# Exploring a minibinder against archemetzincin

The target is a bacterial archemetzincin.

Target sequence: MAILLVPIGRIETEILEYLRDALGRTFAKDILIGKPVPEPEYAYNRKRKQYHSTAILKVISMQKEYRGYERILGIVDHDLYVPELNFVFGEAGTRAAIISLSRLRQEFYGLPCNKEIFYRRALTEAVHELGHTYGLGHCSNPGCVMYFSNTLMDTDRKGPGFCKSCREELKYRL

Starting minibinder: RLVNLEFEVESKGVTYTFRIDNERKEVYIYAASYRMSLKGVYDFEDEEDLLEWLERFLKAIEQ

The predicted pose of the binder on its target:
């Protein structure tokens, strides 16, 4: 069965194709890019100028047309929140996950654009959240994608690769 | 001089890991269970805000 990438709102084709190809290699699965869904206005909080992560995740998890896919990964280019937190990078359920691209760009922090860093960060977060949907937990190895990274610097250091132990566990769960 | 405080709280089958960076005034929260995961940040202004927020957050996850 395949993993479905769901563009939520407007997502650049280049990053979607990059993720499709890289995730396909990482999980040894067919990856399909789905039809974009509308901007998730139902989840928008005007006071925060952010989108409610859990609300979006719930909606994509319940889509009947997605039932034929093994996993669903939502890609959103907006700042996400949940109550009591200022923002979230991503969220996963049992079969679906969501990641935000907005804080992964150098430009968000007033730094020069760098697509290589942006794509590597996006892939790292995507692999991490999908890993959770397959039942992987945290890893204590700071070079493993399943490591709990505090900062984007930690994310950059760990990268999108599994350590040997987590890769073996993933193989068992696939 | 980054002094990180880290602790875990378990509530309703979810393990919440808190990593407090006092220099950056940020709390990194990671929640995980067999059914969900979440990675997010709370930006606190001072110790009073941090403690008040922590009390609210811990109460919210027990409900």
């Amino acid at each position: 069965m395949a993993i479905l990438l769901v563009p939520i709102g407007r997502i650049e084709t280049e990053i979607l194709e990059y993720l499709r190809d890289a995730l396909g290699r990482t999980f040894a699965k067919d990856i399909l890019i789905g039809k974009p869904v509308p901007e998730p206005e139902y989840a928008y909080n005007r006071k925060r100028k952010q989108y409610h992560s859990t609300a979006i995740l719930k909606v994509i998890s319940m889509q009947k047309e997605y039932r034929g896919y093994e996993r669903i990964l939502g890609i959103v280019d907006h700042d996400l929140y949940v109550p009591e937190l200022n923002f979230v990078f991503g969220e996963a359920g049992t079969r679906a996950a969501i990641i935000s691209l907005s804080r992964l760009r150098q430009e968000f922090y007033g730094l020069p654009c760098n697509k290589e860093i942006f794509y590597r960060r996006a892939l790292t977060e995507a692999v991490h959240e999908l890993g959770h949907t397959y039942g992987l937990g945290h890893c204590s190895n700071p070079g493993c994608v399943m490591y709990f990274s505090n900062t984007l610097m930690d994310t950059d250091r760990k990268g999108p690769g599994f350590c040997k132990s987590c890769r073996e566990e993933l193989k068992y769960r696939l | 001089r980054l002094v990180n405080l880290e602790f875990e709280v378990e509530s309703k089958g979810v393990t919440y890991t808190f990593r407090i960076d006092n220099e950056r005034k940020e709390v990194y929260i990671y929640a995980a269970s067999y059914r969900m995961s979440l990675k997010g940040v709370y930006d606190f202004e001072d110790e009073e805000d941090l403690l008040e927020w922590l009390e609210r957050f811990l109460k919210a996850i027990e409900q």

All structures and binding effects here are computed rather than measured, so they could be mistaken.

## Step 1: R19K+Y30E+S37T

When R19K+Y30E+S37T is modeled, the complex is greatly destabilized, so the starting design remains the parent sequence.

These binder positions lie on strands 2, 3 and 4. Arg19 hydrogen-bonds to the target's Asn150 and Phe148 backbone, Tyr30 rests against the target's His132, His138 and Phe148, and Ser37 hydrogen-bonds to its Glu129. The variant cannot be placed reliably on the target. Trading an aromatic ring for a carboxylate among those rings is a plausible cost, but no single change can be blamed.

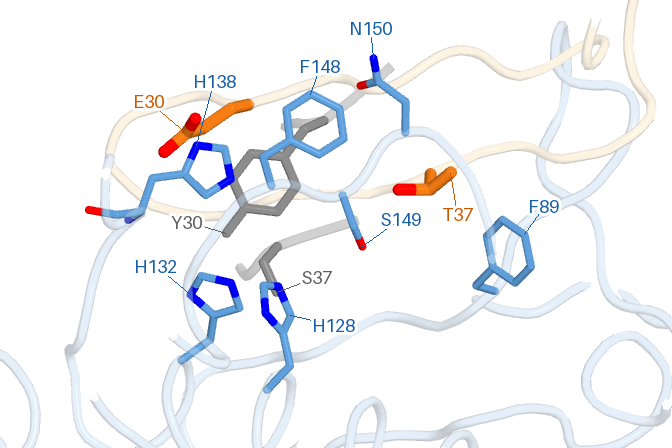
Y30E and S37T overlaid on the parent's pose near target His132, His138 and Phe148, with old side chains in gray, new ones in orange and target residues in blue. Only one of the repeated predictions is pictured each time, with dashes for its possible hydrogen bonds; only those that persist from model to model count as bonds in the text.

## Step 2: Y34D

The predicted effect of Y34D on binding is favorable, and the variant becomes the parent sequence.

Binder Tyr34 sits in a loop and only grazes target Thr94, as does Asp34. The contacts do not explain the gain, though a small, charged side chain may suit this loop better than a large ring.

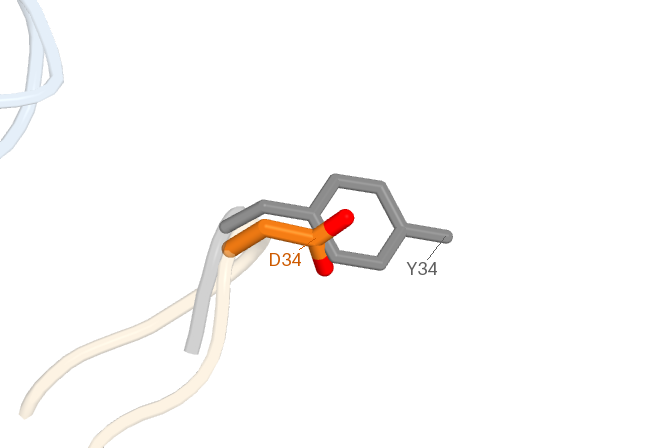
Y34D, with no target residue near enough to be drawn.

## Step 3: K39L

By the model's reckoning, the K39L variant is a far weaker binder than the parent sequence, so it is dropped.

On binder strand 4, Lys39 pairs its backbone with target Phe89 and Gly90. Its side chain lies against the target's Phe89 and Phe148, forms a salt bridge with Glu125 and hydrogen-bonds to Ser149. With leucine, no dependable binding arrangement emerges. Leucine offers hydrocarbon but no polar tip, which suggests that reaching a polar partner matters here.

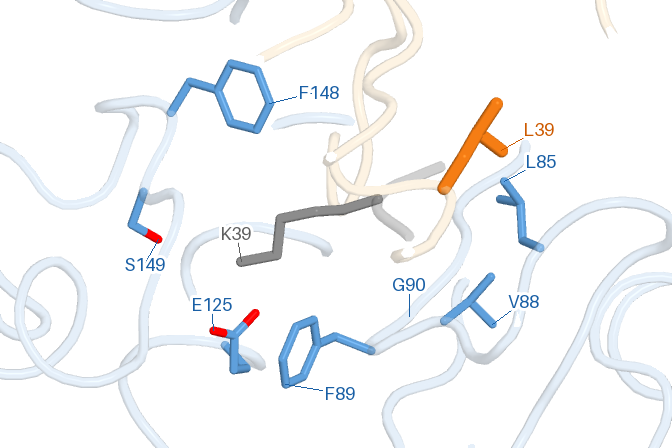
K39L overlaid on the parent's pose, among target Phe89, Glu125, Phe148 and Ser149.

## Step 4: K39T+V41M+Y42E

Our model suggests that K39T+V41M+Y42E severely hinders recognition of the target, and the parent sequence stands.

All three changes fall on binder strand 4, where Val41 leans on target Phe87 and Tyr42 skims target Glu84, Leu85 and Asn86. The variant's placement is too uncertain to read new contacts. Threonine is probably too short to reach target Glu125, and binder Glu42 may repel target Glu84, but the effects cannot be separated.

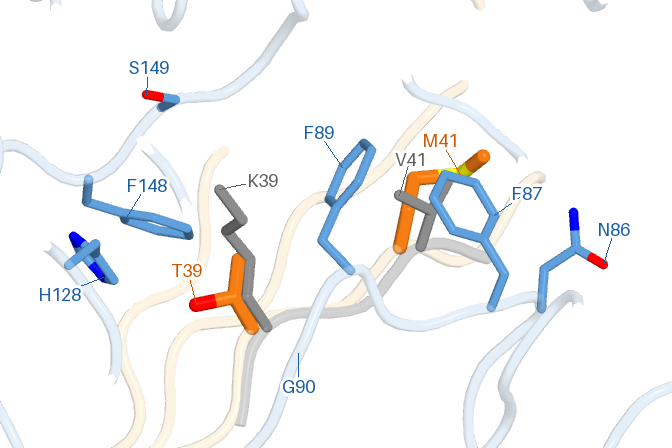
K39T and V41M with target Asn86, Phe87, Phe89 and Phe148.

## Step 5: K39R+G40S+Y42M

With K39R+G40S+Y42M, predicted affinity falls sharply, and none of the changes is kept.

Again, the model finds no convincing way to dock the binder. Arginine preserves the charge of binder Lys39 but has a bulkier tip. Serine adds a side chain where binder Gly40 lies close to target Leu85, Phe87 and Val88. Either could crowd strand 4, and losing the binder's Tyr42 ring may also contribute.

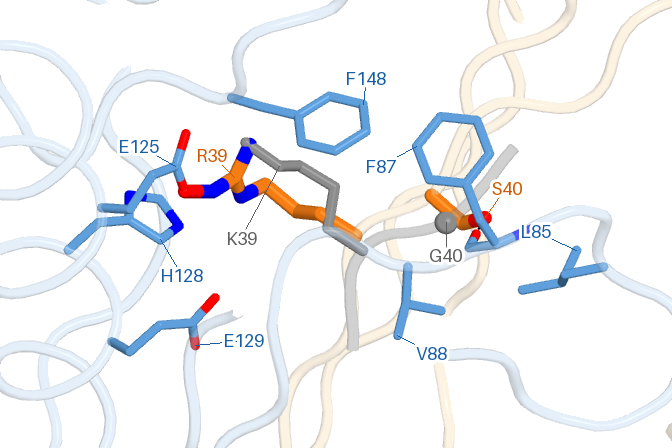
K39R and G40S with target Leu85, Phe87, Val88 and Glu125.

## Step 6: L38Q

Here's what L38Q is predicted to do: it lowers affinity by a wide margin. Leucine stays.

Leu38, on binder strand 4, nestles against target Val82, Val88 and Glu91. Glutamine gains a hydrogen bond to Glu91 but loses touch with Val88, while binder Lys39 loses its bond to target Ser149. The new polar contact appears to be poor compensation for hydrophobic packing against the valines.

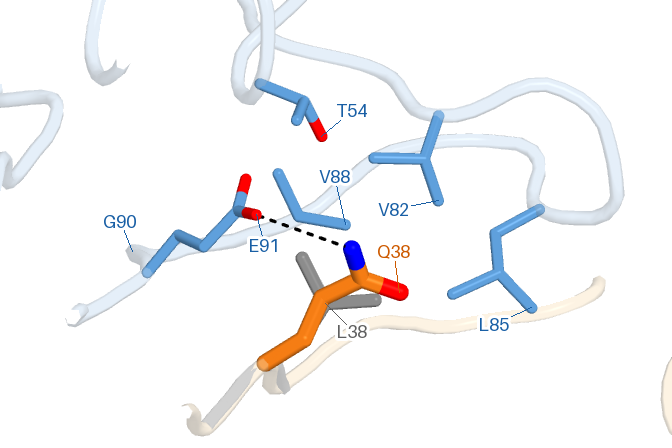
L38Q with target Val82, Val88 and Glu91.

## Step 7: Y30R

When Y30R is modeled, the complex is destabilized, so the parent sequence keeps its tyrosine.

Tyr30, on binder strand 3, hydrogen-bonds to target His132 and His138 and lies against both, as well as Phe148. Arginine retains the target's His138 and Phe148 and finds a bond to His128, but gives up His132. Binder Lys39 also loses its bond to target Ser149. A neutral ring with a hydroxyl seems to suit this histidine cluster better than a flexible cation.

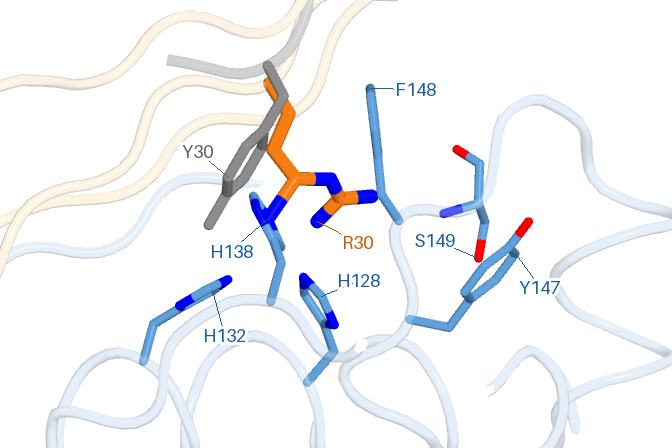
Y30R with target His128, His132, His138 and Phe148.

## Step 8: V41I

The computed effect of V41I on binding is unfavorable, and the change is set aside.

On binder strand 4, valine and isoleucine both make backbone hydrogen bonds with target Asn86 and Phe87, and both press against Phe87. Isoleucine's extra carbon may fit awkwardly, but the contacts reveal no cause.

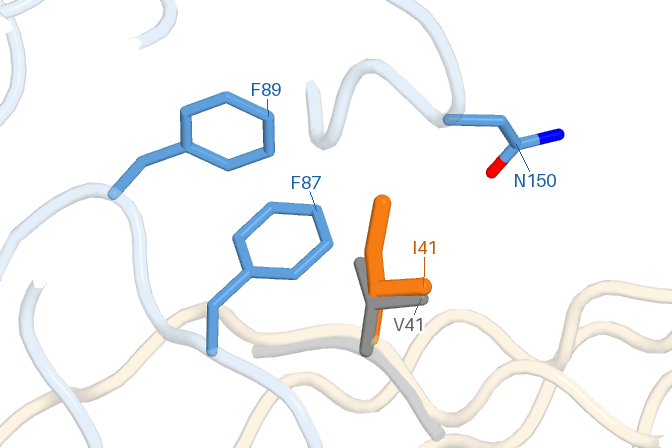
V41I with target Phe87, Phe89 and Asn150.

## Step 9: I29F+Y30R+L38F

By the model's reckoning, I29F+Y30R+L38F binds far more weakly than the parent sequence, and it is discarded.

In the parent, binder Ile29 on strand 3 touches target Leu85, and binder Leu38 covers target Val82 and Val88. The variant has no trustworthy bound structure. Y30R is already unfavorable alone, so the larger loss suggests that one or both phenylalanines add a penalty, perhaps through bulk.

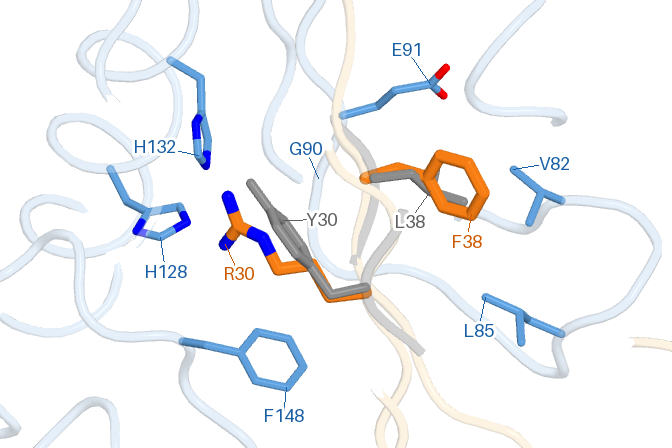
Y30R and L38F with target Val82, Glu91, His132 and Phe148.

## Step 10: T17L

Our model suggests that T17L has little effect on recognition of the target, so threonine stays.

Thr17, on binder strand 2, touches target Phe148, and leucine does the same. A larger, greasier side chain brings no evident advantage against this ring.

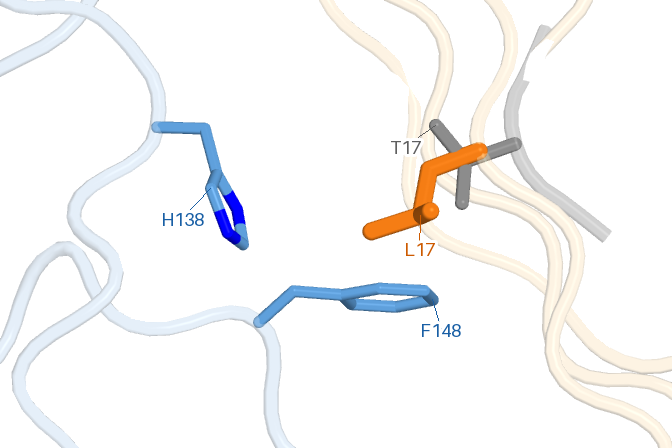
T17L with target His138 and Phe148.

## Step 11: V41Q

With V41Q, affinity is expected to stay roughly put, and the parent sequence is unchanged.

Binder Gln41 preserves valine's backbone pairing with target Asn86 and Phe87, along with the packing against Phe87. This position apparently does not require a hydrophobic residue, since a flexible polar one serves about as well.

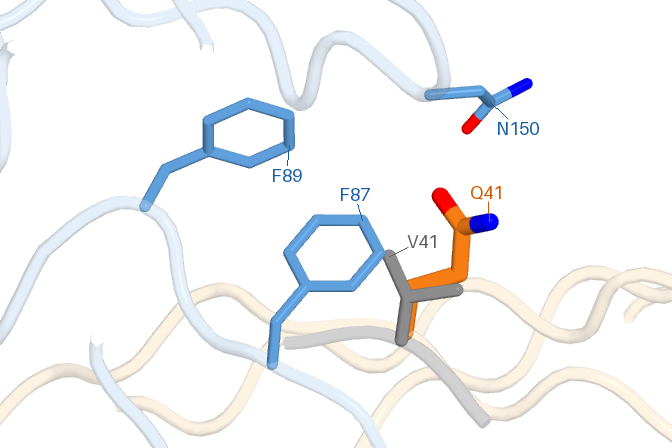
V41Q with target Phe87, Phe89 and Asn150.

## Step 12: V41Y

Here's what V41Y does in the model: it lowers affinity steeply. Valine stays.

Binder Tyr41 keeps the old contacts and also reaches target Phe89. Farther along the strand, however, binder Ser37 loses its hydrogen bond to target Glu129, and binder Lys39 loses its backbone bond to target Gly90. Accommodating the large ring may pull strand 4 out of position, so a local gain in packing comes at a cost elsewhere.

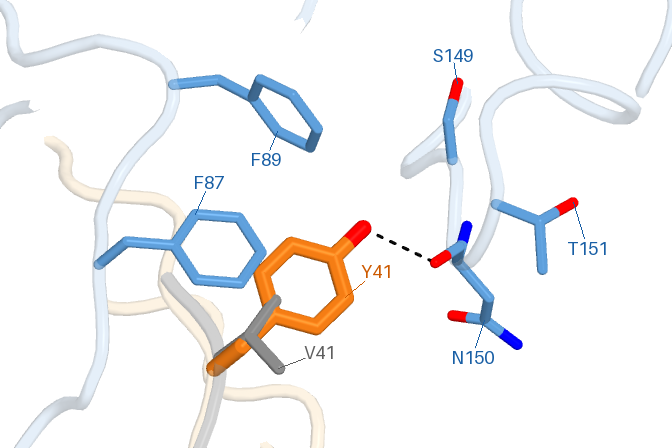
V41Y with target Phe87, Phe89 and Asn150.

## Step 13: D43T

When D43T is modeled, the complex is essentially unaffected, and the change is not adopted.

Asp43, on binder strand 4, rests against target Asn86 and hydrogen-bonds to it through the binder's backbone. Threonine loses the packing but keeps the bond, which needs no particular side chain. The negative charge looks dispensable.

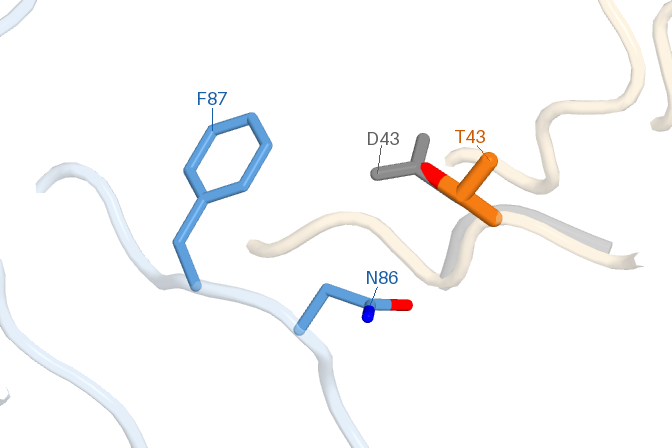
D43T with target Asn86 and Phe87.

## Step 14: A32E+K39Q+Y42K

The predicted effect of A32E+K39Q+Y42K on binding is favorable, and all three changes enter the parent sequence.

On binder strand 3, Ala32 has no lasting contact, whereas the longer Glu32 reaches target Gly137 and His138 and hydrogen-bonds to the His138 backbone. On strand 4, Lys42 settles against target Leu85, which tyrosine only brushes.

Binder Gln39 gives up lysine's aromatic packing and its bonds to target Gly90 and Ser149. It still pairs with the backbone of target Phe89, and a hydrogen bond replaces the salt bridge to target Glu125. Unlike leucine, glutamine can engage that carboxylate, which may be why it is tolerated. Whether it helps or is carried by the other changes is unknown.

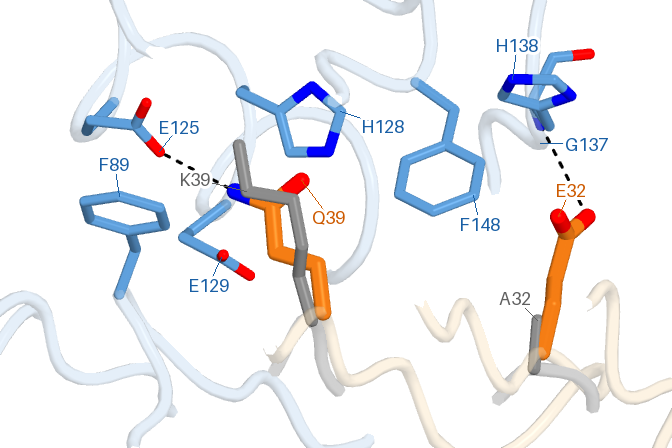
K39Q and A32E with target Phe89, Glu125, Gly137 and His138.

## Step 15: V14S+M36S+S37G

By the model's reckoning, the V14S+M36S+S37G variant is a much weaker binder than the parent sequence, and it goes no further.

Binder position 14, on strand 2, has no persistent target contact either way. On strand 4, Ser36 meets target Gly93 more closely than methionine does. Binder Gly37 keeps the backbone pairing with target Ala92 but loses serine's contact with target His132, and binder Tyr28 parts from target Thr151. Each new residue is less inclined to form a strand, so together they may loosen the binder's sheet.

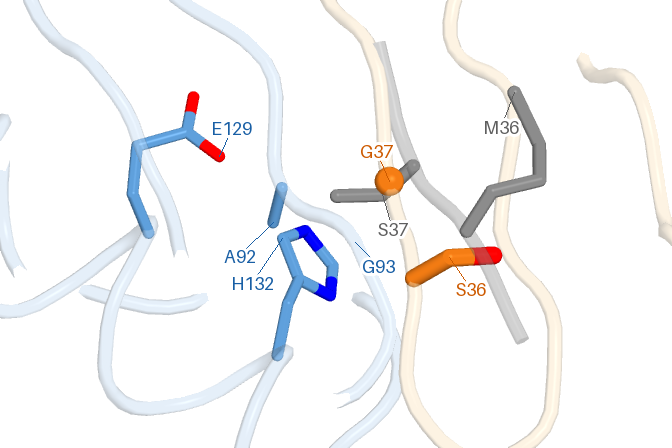
S37G and M36S with target Ala92, Gly93 and His132.

## Step 16: R19E+R35K+S37T

Our model suggests that R19E+R35K+S37T hinders recognition of the target, so the parent sequence carries on.

Binder Glu19 still bonds to target Asn150 but loses arginine's hold on target Phe148, as might be expected of a carboxylate that cannot donate a hydrogen bond to a backbone carbonyl. In the binder's loop, Lys35 touches target Thr94 without the earlier backbone pairing, and binder Glu32 loses its packing and backbone bond with target His138. Binder Thr37 keeps serine's contacts, which points toward the other changes without isolating either.

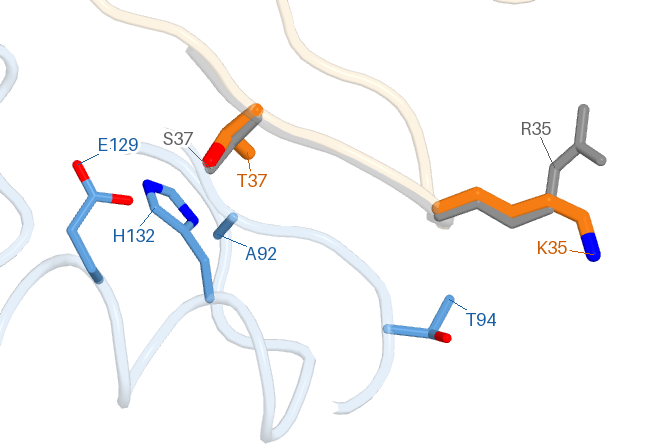
S37T and R35K with target Ala92, Thr94 and His132.

## Step 17: D43I

With D43I, affinity is expected to increase, and the variant becomes the parent sequence.

Binder Ile43 keeps both the backbone hydrogen bond and the packing with target Asn86. Elsewhere, packing lapses between binder Glu32 and target His138, and between binder Lys42 and target Leu85, so the contacts do not account for the gain. Isoleucine favors strands, but so does threonine, which makes no difference in step 13. Greater hydrophobicity or the altered parent may be what counts.

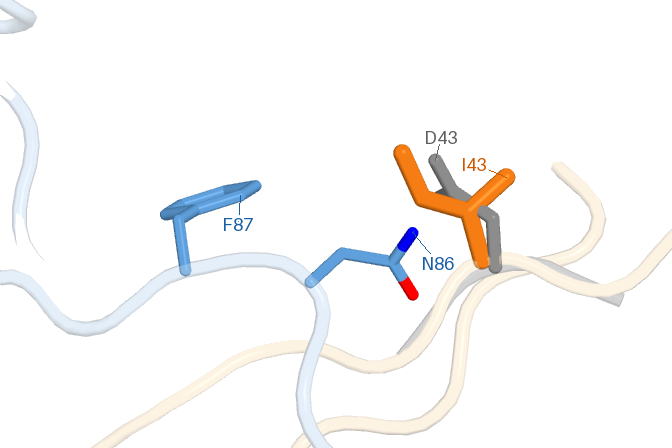
D43I with target Asn86 and Phe87.

## Step 18: E32D+L38A+I61L

Here's what E32D+L38A+I61L is computed to do: it greatly lowers affinity. The changes are dropped.

Binder Asp32 still hydrogen-bonds to target His138, but no longer reaches its backbone or the neighboring Gly137. Binder Ala38 touches target Glu91 while losing Val82 and Val88. Binder Gln39 loses its backbone pairing with target Phe89, although binder Ser37 gains a bond to target His132. Position 61, in the binder's helix, has no regular target contact before or after. Uncovering the valines echoes step 6 and is a likely, though unisolated, contributor.

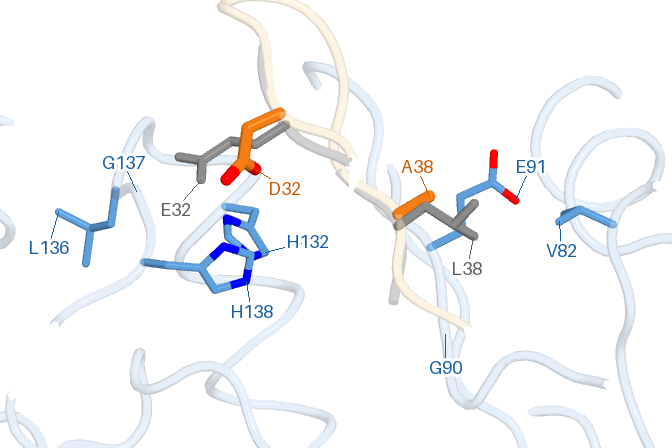
L38A and E32D with target Val82, Glu91, Gly137 and His138.

## Step 19: T17L

When T17L is modeled in the current parent sequence, the complex is about as stable as before, and threonine is retained.

Either residue at binder position 17 contacts target Phe148. This time binder Gln39 also comes to rest on that ring, but the added contact brings no clear predicted benefit.

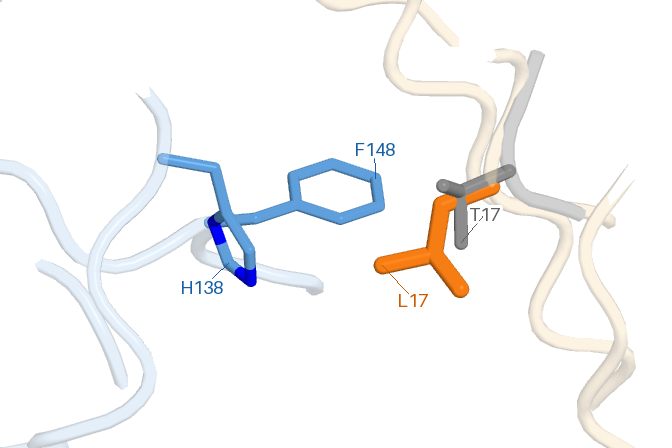
T17L with target His138 and Phe148.

## What this target wants from a binder

The best design comes from step 17. It carries A32E+Y34D+K39Q+Y42K+D43I and is predicted to bind far better than the start, with a confidently modeled interface.

Final sequence: RLVNLEFEVESKGVTYTFRIDNERKEVYIYAESDRMSLQGVKIFEDEEDLLEWLERFLKAIEQ

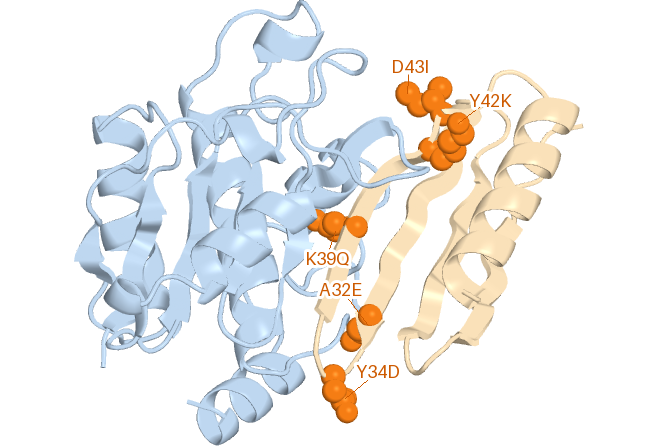
The final complex, with the target in pale blue, the binder in pale orange and side chains that differ from the start as orange spheres.

The predictions favor a binder that pairs strand to strand with the target. The backbones of binder Arg35, Ser37, Gln39 and Val41 bond along the target stretch from Asn86 to Thr94. Beside that pairing, binder Arg19 holds target Phe148 and Asn150. The binder's Trp53, Arg56 and Phe57 meet target Glu84, though their importance is untested.

Single changes point most clearly to three binder positions. The model prefers a hydroxyl-bearing ring at 30 for the target's histidines, a leucine-sized hydrophobe at 38 for its valines, and a long, slender hydrogen-bond donor at 39 for its Glu125, whether lysine or, alongside Glu32 and Lys42, glutamine. Elsewhere on the binder, it favors Asp34 and Ile43, accepts valine or glutamine at 41, and is indifferent between threonine and leucine at 17.

The predictions argue against arginine at binder position 30, glutamine at 38, leucine at 39, and isoleucine or especially tyrosine at 41. Combined changes also caution, less directly, against resizing Leu38 or weakening the sheet. Above all, they favor preserving the strand pairing and hydrophobic packing over adding a contact at their expense.